Fitting a minibinder to phosphopantetheine adenylyltransferase

An exposed beta strand offers backbone hydrogen bonds to a partner, but water offers them too. A binder has to pair with that strand while fitting its side chains to the greasy and charged groups on either side. That was the problem at this site on phosphopantetheine adenylyltransferase from Bacillota, an enzyme of coenzyme A biosynthesis.

The target sequence: MSGKAGSVAKDTAIGRCQGKRIMKKCVFAGTFDPPTLGHRAVVERAKKVFDEVIVAILVNPDKKPLFTVAERMELLKKTMPFAEVKIISSEKTAADLMKETGADCYLRGIRNGTDFDYETANYYVSEKLCGEFIAMYVPCPQDLLHVSSSAVRAILKFGKSVDGYVADGAKDLLLALYEEKKCDGTSAKNG

The starting 63-residue minibinder: ESLVRYMKYRGMVFRASVDDDGDAVVRPLEPLNSSRSEEEVEEDVRYLREIYRELLERYRRNQ

Predicted structure:
């Protein structure tokens, strides 16, 4: 009568014996356009509980990112230079990514750390997840609630400092890459 | 620093947190009309609480 169905419902699909329900590997997925101190904070917390944190850049066809995948990988290396981190990119769904990596847990950061209702969780999880793996949502630290990739992109567009939004180690690269995009993307200083 | 985590498992959302004694607490967020019985949900709560407890122990050791 005990934990029969809950823990083992999908286990027979591949015949693997995980045994101990030990959570060793997680995937932290996002667009990271660009990576921020908020993303770094989630990974800092994850590495305290997981042996391996796979940071996965999602390729989203609904959006045109400011930075290429290669650029975001380099920015991530400078943003979270931790031994536990591996950085990959994926054009696949969250479920496919979990299967490819063999991860035990799927992580997302959330900006509202004080109140996270069921409807919000269903929106983020049900749309992107298949199967019965555990998805875990990590609240953003209170002092970083204003930090987002969108905020950084707006700050860059207005020519303001990204201090307090991006990791110190990533700032020079971020600014250099953005300057290239201004010259290439605008193609001209048309008035 | 918040130790609260929201967990989706088997079509339901759960809140994991730490009580005043430092112990792991997991509960479903708002009851939903589900095809699963209360017993199945309670089993999932116990499973997730054990998972969260172990993650919490690792977190504390790595402070």
């Amino acid at each position: 009568m005990s934990g029969k169905a809950g823990s083992v419902a999908k286990d027979t699909a591949i015949g693997r014996c995980q045994g101990k329900r030990i959570m060793k590997k997680c995937v932290f997925a996002g667009t990271f356009d660009p990576p921020t101190l908020g993303h770094r904070a989630v990974v800092e917390r994850a590495k305290k509980v997981f042996d391996e944190v796979i940071v996965a850049i999602l390729v989203n066809p609904d959006k045109k990112p400011l930075f290429t995948v290669a650029e975001r990988m380099e920015l991530l290396k400078k943003t979270m230079p931790f031994a536990e981190v591996k950085i990959i990119s994926s054009e696949k769904t969250a479920a496919d990514l979990m299967k490819e990596t063999g991860a035990d847990c799927y992580l997302r950061g959330i900006r509202n750390g004080t109140d996270f209702d069921y409807e919000t969780a269903n929106y983020y999880v049900s749309e992107k997840l298949c199967g019965e793996f555990i998805a875990m949502y990590v609240p953003c630290p209170q002092d970083l609630l204003h930090v987002s990739s969108s905020a950084v992109r707006a700050i860059l567009k207005f020519g303001k400092s990204v201090d307090g939004y991006v990791a110190d180690g990533a700032k020079d690269l971020l600014l250099a890459l953005y300057e290239e995009k201004k010259c290439d993307g605008t193609s001209a200083k048309n008035g | 620093e918040s130790l609260v985590r929201y967990m989706k498992y088997r079509g339901m959302v759960f809140r994991a947190s730490v009580d005043d004694d430092g112990d792991a607490v997991v509960r479903p967020l708002e009851p939903l009309n589900s095809s699963r019985s209360e017993e199945e949900v309670e089993e999932d709560v116990r499973y997730l609480r054990e998972i969260y407890r172990e993650l919490l122990e690792r977190y504390r050791r790595n402070q």

All structures and binding effects here were computed, and none should be taken as an experimental finding. In the starting model, the binder's first strand paired with target Ala135 and Tyr137, while its helix lay across target Met23, Lys48 and Val49. In each round, a script made one or more mutations in the template, meaning the best design so far, and the variant was compared with that template.

In round one, p.Glu43His, p.Glu54Tyr and p.Arg58Leu together weakened predicted binding sharply. The original binder residues had formed salt bridges with target Lys4, Arg21 and Asp51, respectively, and Arg58 had also hydrogen-bonded to the backbone of target Met23 and Val49. Removing three charged partners may have been too much, but the variant could not be placed reliably, so its contacts were unknown. The template stayed.

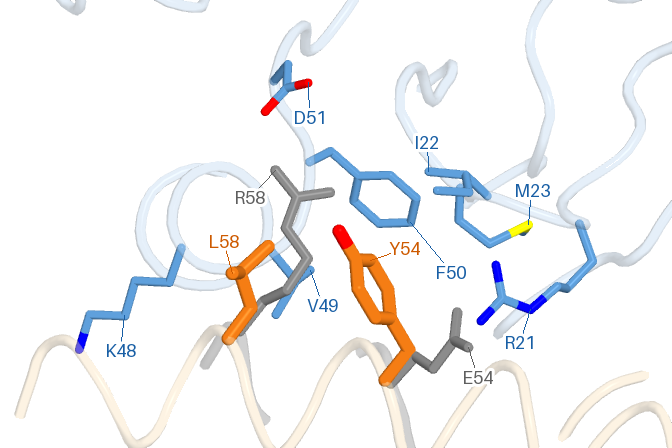
The p.Arg58Leu and p.Glu54Tyr mutations overlaid on the earlier pose near target Arg21, Val49 and Asp51, with old side chains gray, new ones orange and target residues blue. Dashes in these pictures mark polar contacts in a single prediction; only those that persist from model to model count as bonds in the text.

Relative to the template, p.Arg58Gln alone made the predicted interaction far weaker in round two, and it was discarded. Again no trustworthy pose emerged. Glutamine can donate hydrogen bonds, but it is shorter than arginine and uncharged. Like leucine, it probably could not replace a group that reached two target backbone sites and an acid at once.

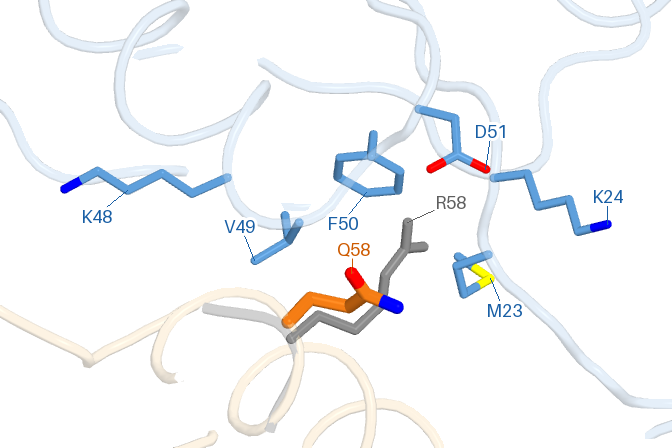
The p.Arg58Gln mutation overlaid on the earlier pose near target Met23, Val49 and Asp51.

The short version for round three, p.Arg5Met with p.Tyr59Trp: likely better binding. Binder Met5 kept the contact with target Met136 but gave up Val138. On the binder's helix, Trp59 retained target Lys48 and Val49 and added Arg45. A broad indole ring suits the hydrocarbon stems of such basic residues, though either mutation could have supplied the gain. Both entered the template.

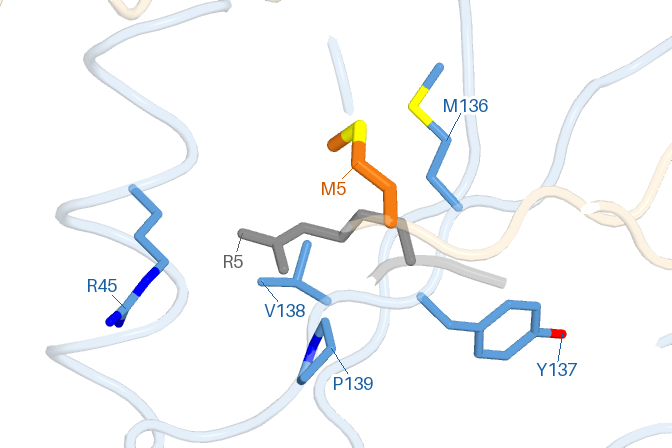
The p.Arg5Met mutation beside target Met136 and Val138.

In round four, the modelled interaction between the target and the p.Leu3Ala, p.Val13Thr and p.Glu54Ala variant suffered. The two alanines lost faint contacts with target Val49 and Arg21. On the binder's second strand, Val13 had rested against target Phe116, whereas the more polar threonine only grazed it. The pose also shifted and binder Trp59 left target Arg45, so the cause was hard to assign. The template was retained.

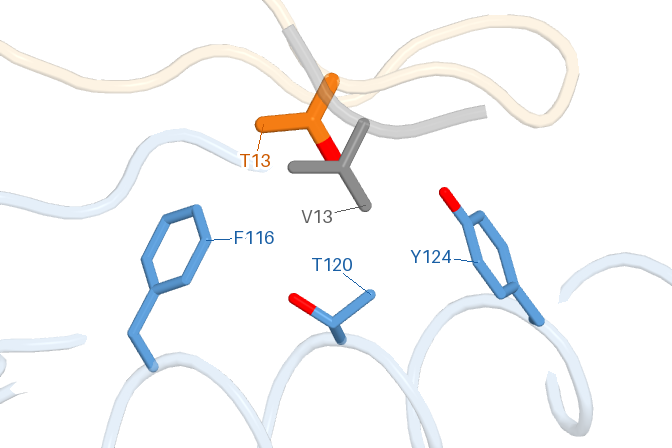
The p.Val13Thr mutation near target Phe116, Thr120 and Tyr124.

Here's the takeaway for p.Val4Trp, p.Met5Val and p.Ile51Val in round five: predicted binding held steady. Binder Trp4 settled against target Pro139, Val5 still met Met136, and Val51 touched Ile134 as well as Met23. The extra contacts brought no net advantage, and none of the mutations was kept.

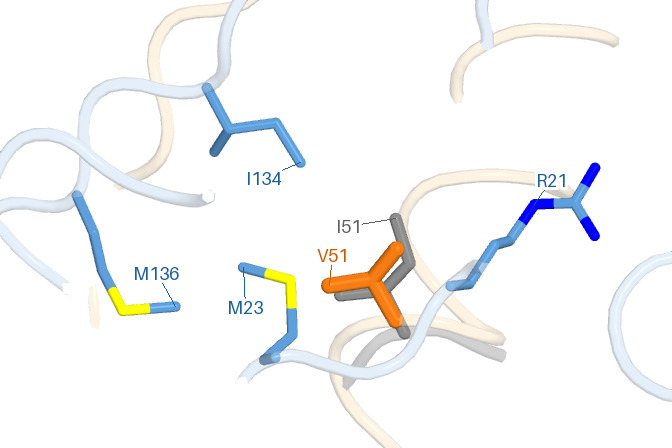
The p.Ile51Val mutation near target Met23 and Ile134.

Round six's p.Lys8Ala greatly strengthened predicted binding. This position on the binder's first strand kept its backbone hydrogen bond to target Ala135, and the new methyl group nestled against target Tyr123 and Tyr137. The following binder loop gained backbone hydrogen bonds, from Arg10 to target Tyr123 and Glu127 and from Gly11 to Glu127. Removing a long, charged side chain apparently let the strand and loop seat more closely, outweighing lost contacts at target Gly113 and Ile134. This became the template.

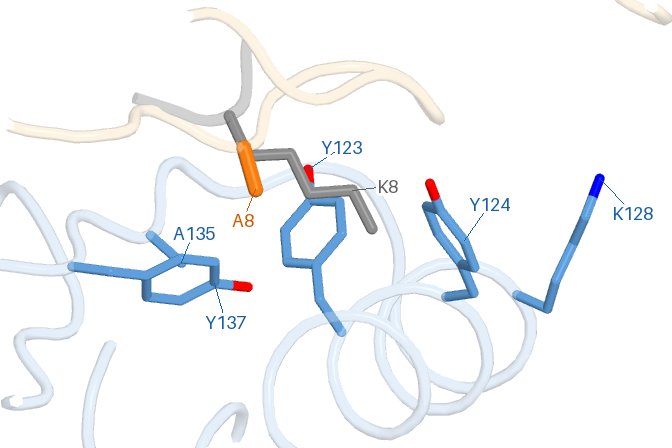
The p.Lys8Ala mutation among target Tyr123, Ala135 and Tyr137.

Compared with that template, round seven's p.Ser2Glu, p.Ser35Asp and p.Leu55Phe made the predicted interaction neither stronger nor weaker. Neither new acid, both in binder loops, held a target contact. On the helix, Phe55 added target Met23 and Phe50 to leucine's contacts with Val49 and Met136. That greasy patch seemed to accept a ring without rewarding it, and the template stood.

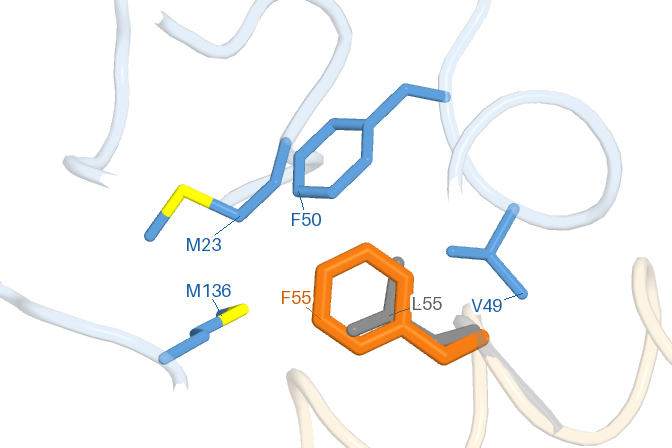
The p.Leu55Phe mutation among target Met23, Val49, Phe50 and Met136.

For p.Tyr47Phe in round eight, the short version was likely no change in binding. Without its hydroxyl, this ring on the binder's helix traded target Arg21 for Ile134. The hydroxyl appeared dispensable, but tyrosine remained in the template.

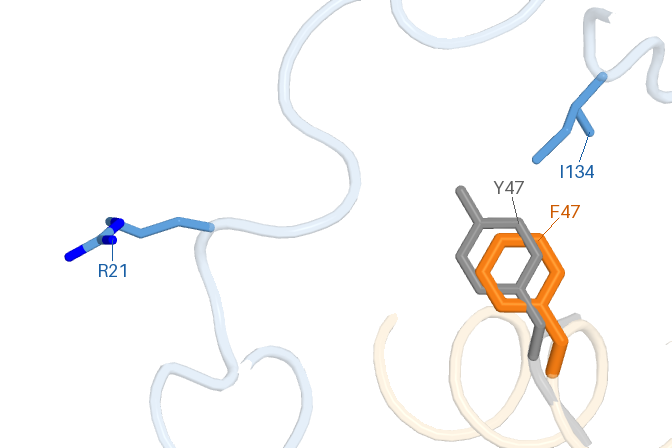
The p.Tyr47Phe mutation near target Arg21 and Ile134.

In round nine, the computed interaction between the target and the p.Glu1Ser variant was essentially unaffected. The binder's first residue had no lasting target contact as either amino acid, and the mutation was dropped. As in the previous two rounds, a salt bridge between binder Glu50 and target Lys20 vanished at no evident cost, suggesting it mattered little.

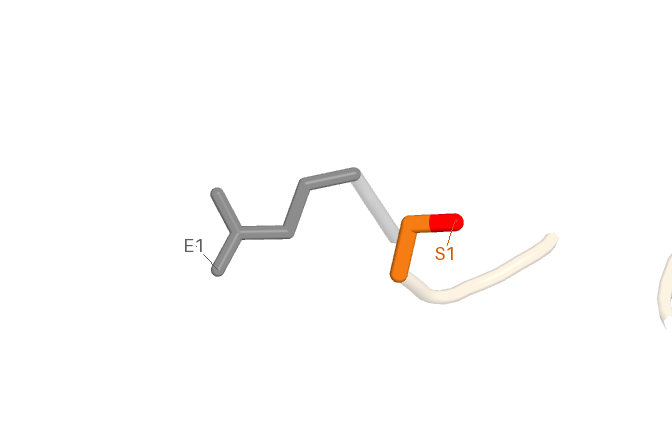
The p.Glu1Ser mutation, with no target residue near enough to draw.

The takeaway for p.Val4Ile in round ten was that predicted binding stayed level. In the binder's opening loop, both side chains merely brushed target Arg45 and Pro139, so one more carbon seemed to accomplish little. The template did not change.

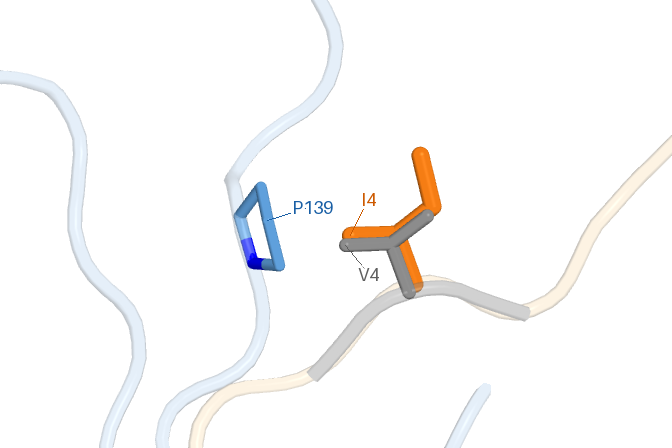
The p.Val4Ile mutation near target Pro139.

Round eleven combined p.Gly11Arg, p.Glu50Asp and p.Arg53Met, which weakened predicted binding. Binder Arg11 hydrogen-bonded to target Ser126, but the loop's backbone bonds to target Tyr123 and Glu127 disappeared. Binder Asp50 lost target Lys20, and position 53 stayed off the interface. Glycine can adopt backbone angles that other residues resist, making its loss a plausible but unproven cause. The variant was set aside.

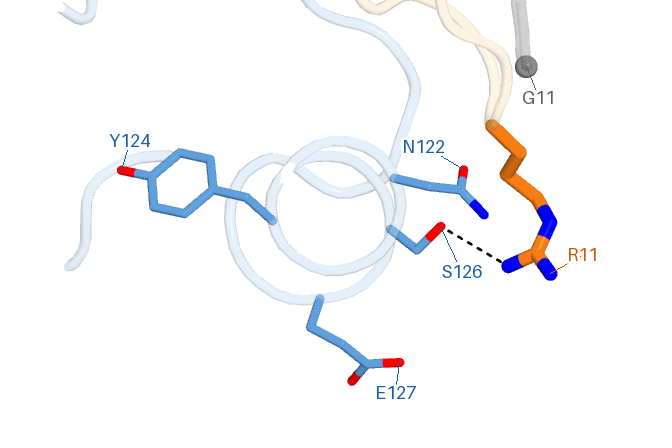
The p.Gly11Arg mutation near target Ser126 and Glu127.

Relative to the template, p.Met7Val, p.Met12Phe and p.Ile51Phe made the modelled interaction weaker in round twelve. Binder Val7 still met target Met136, while Phe12 lost a glancing contact with Tyr124. Binder Phe51 left target Met23 for Lys24, Asp104, Cys105, Ile134 and Met136, and binder Arg58 lost its bond to the Met23 backbone. The ring may have nudged the helix out of place despite touching more residues. Nothing was carried forward.

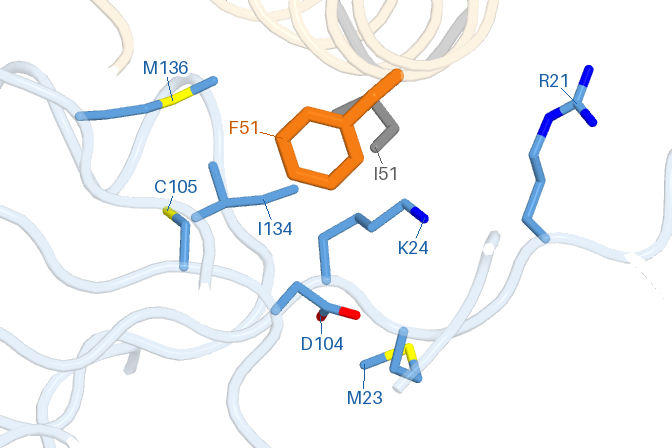
The p.Ile51Phe mutation near target Met23, Asp104, Cys105 and Ile134.

The short version for round thirteen's p.Met5Val: likely no change. In this template, binder Met5 only skimmed target Met136, Tyr137 and Pro139. Valine, a natural fit for strands, sat more firmly on Met136 without improving the prediction, so methionine stayed.

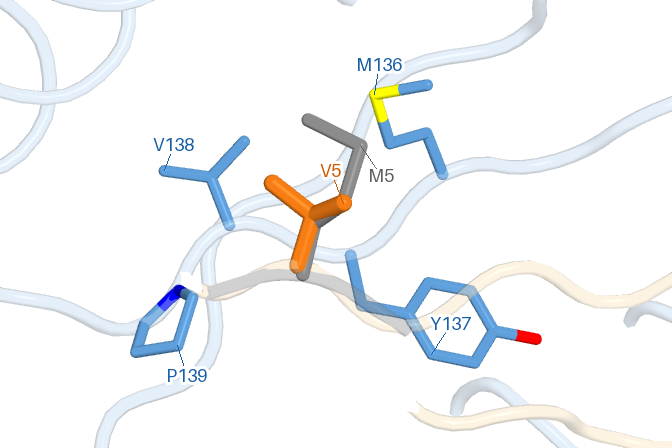
The p.Met5Val mutation beside target Met136, Tyr137 and Pro139.

In round fourteen, the predicted interaction between the target and the p.Met5Ala, p.Ala8Ile and p.Trp59Tyr variant suffered. Binder Ala5 gained a backbone bond to target Tyr137, and Ile8 kept alanine's contacts while also pressing on target Ala135. Binder Tyr59 lost tryptophan's reach to target Arg45. That loss or crowding at position 8 could have been responsible, though the contacts did not settle it. The template was kept.

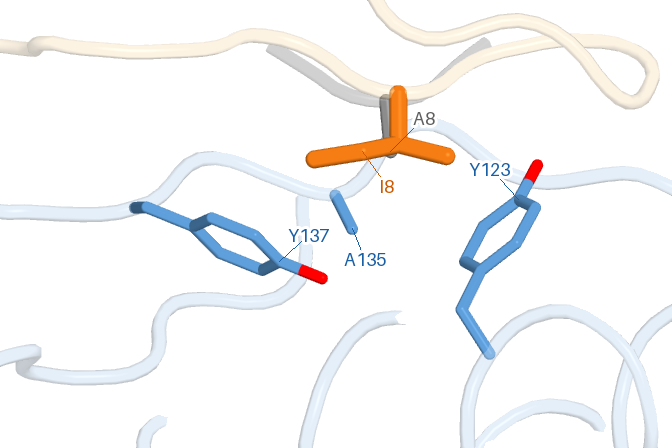
The p.Ala8Ile mutation among target Tyr123, Ala135 and Tyr137.

Here's the takeaway for p.Glu50Asp, p.Ile51Trp and p.Trp59Glu in round fifteen: predicted binding deteriorated badly. Binder Asp50 again lost target Lys20, and Glu59 lost target Arg45. Like phenylalanine before it, binder Trp51 left target Met23 and reached toward Asp104 and Cys105. This time binder Arg58 lost both of its bonds to the target backbone, again hinting that bulk at position 51 disturbed the helix. The variant was dropped.

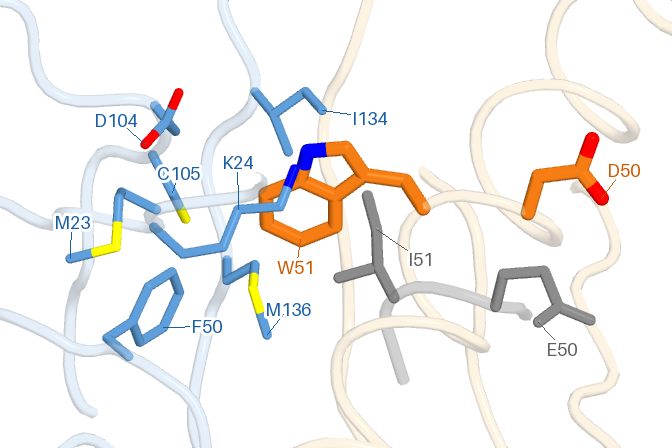
The p.Ile51Trp and p.Glu50Asp mutations, with target Met23, Asp104, Cys105 and Ile134.

Round sixteen's p.Met5Tyr, p.Arg10Tyr and p.Leu55Tyr weakened predicted binding severely. Binder Tyr5 gained a hydrogen bond to target Arg45, but Tyr10 and its neighbor Gly11 lost their backbone bonds to target Glu127. Binder Tyr55 brought a hydroxyl to the patch of target Met23, Val49 and Met136, where phenylalanine had been tolerated. The loosened loop and a polar group in greasy surroundings were both possible causes. The template stayed.

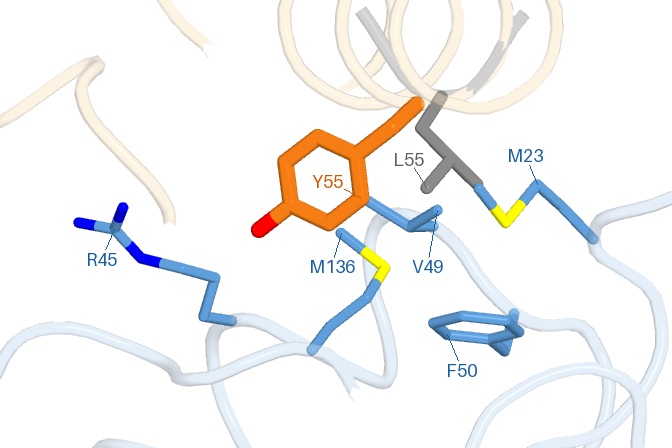
The p.Leu55Tyr mutation near target Met23, Val49 and Met136.

Relative to the template, p.Leu3Phe, p.Val4Ile and p.Glu30Arg made the predicted interaction stronger in round seventeen. Binder Phe3 lay against target Arg45 and Val49, which leucine had only grazed, and the backbone of Ile4 hydrogen-bonded to Arg45. On the binder's third strand, Glu30 had made no steady contact, but arginine rested on target Phe116, formed a salt bridge with Asp117 and hydrogen-bonded to Thr120. Binder Leu32 and Asn33 also joined the interface. Since p.Val4Ile alone had been neutral, the other two mutations were the likelier contributors. All three were kept.

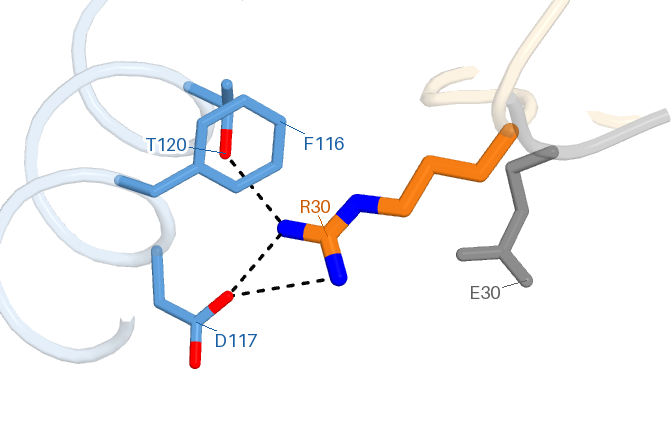
The p.Glu30Arg mutation beside target Phe116, Asp117 and Thr120.

This was the best design overall, with a confidently modelled interface and far better predicted binding than the start. It carried p.Leu3Phe, p.Val4Ile, p.Arg5Met, p.Lys8Ala, p.Glu30Arg and p.Tyr59Trp.

Its sequence: ESFIMYMAYRGMVFRASVDDDGDAVVRPLRPLNSSRSEEEVEEDVRYLREIYRELLERWRRNQ

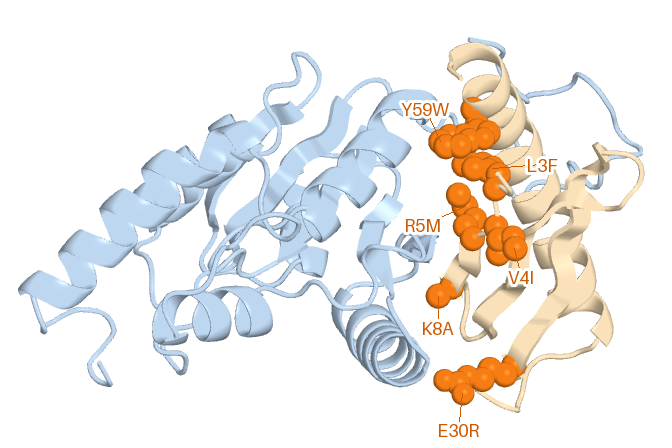
The whole final complex, with the target pale blue, the binder pale orange and side chains that differ from the start as orange spheres.

For this target, the predictions favored a binder strand paired through Tyr6 and position 8 with target Tyr137 and Ala135, followed by an Arg10 and Gly11 loop bonded to target Tyr123 and Glu127. The clearest preferences, each tested alone, were alanine over lysine at binder position 8 and arginine over glutamine at 58, where it held the backbone of target Met23 and Val49.

Less directly, they favored a modest aliphatic residue at binder position 51, nonpolar side chains at 5, 13 and 55, phenylalanine at 3 and tryptophan at 59 against target Arg45 and Val49, and arginine at 30 facing target Asp117. They argued against large rings at 51, a hydroxyl at 55, an acid at 59 and changes that loosened the loop, although each was seen only alongside other mutations. Extra contacts tended not to pay when they came at the expense of hydrogen bonds involving the backbone.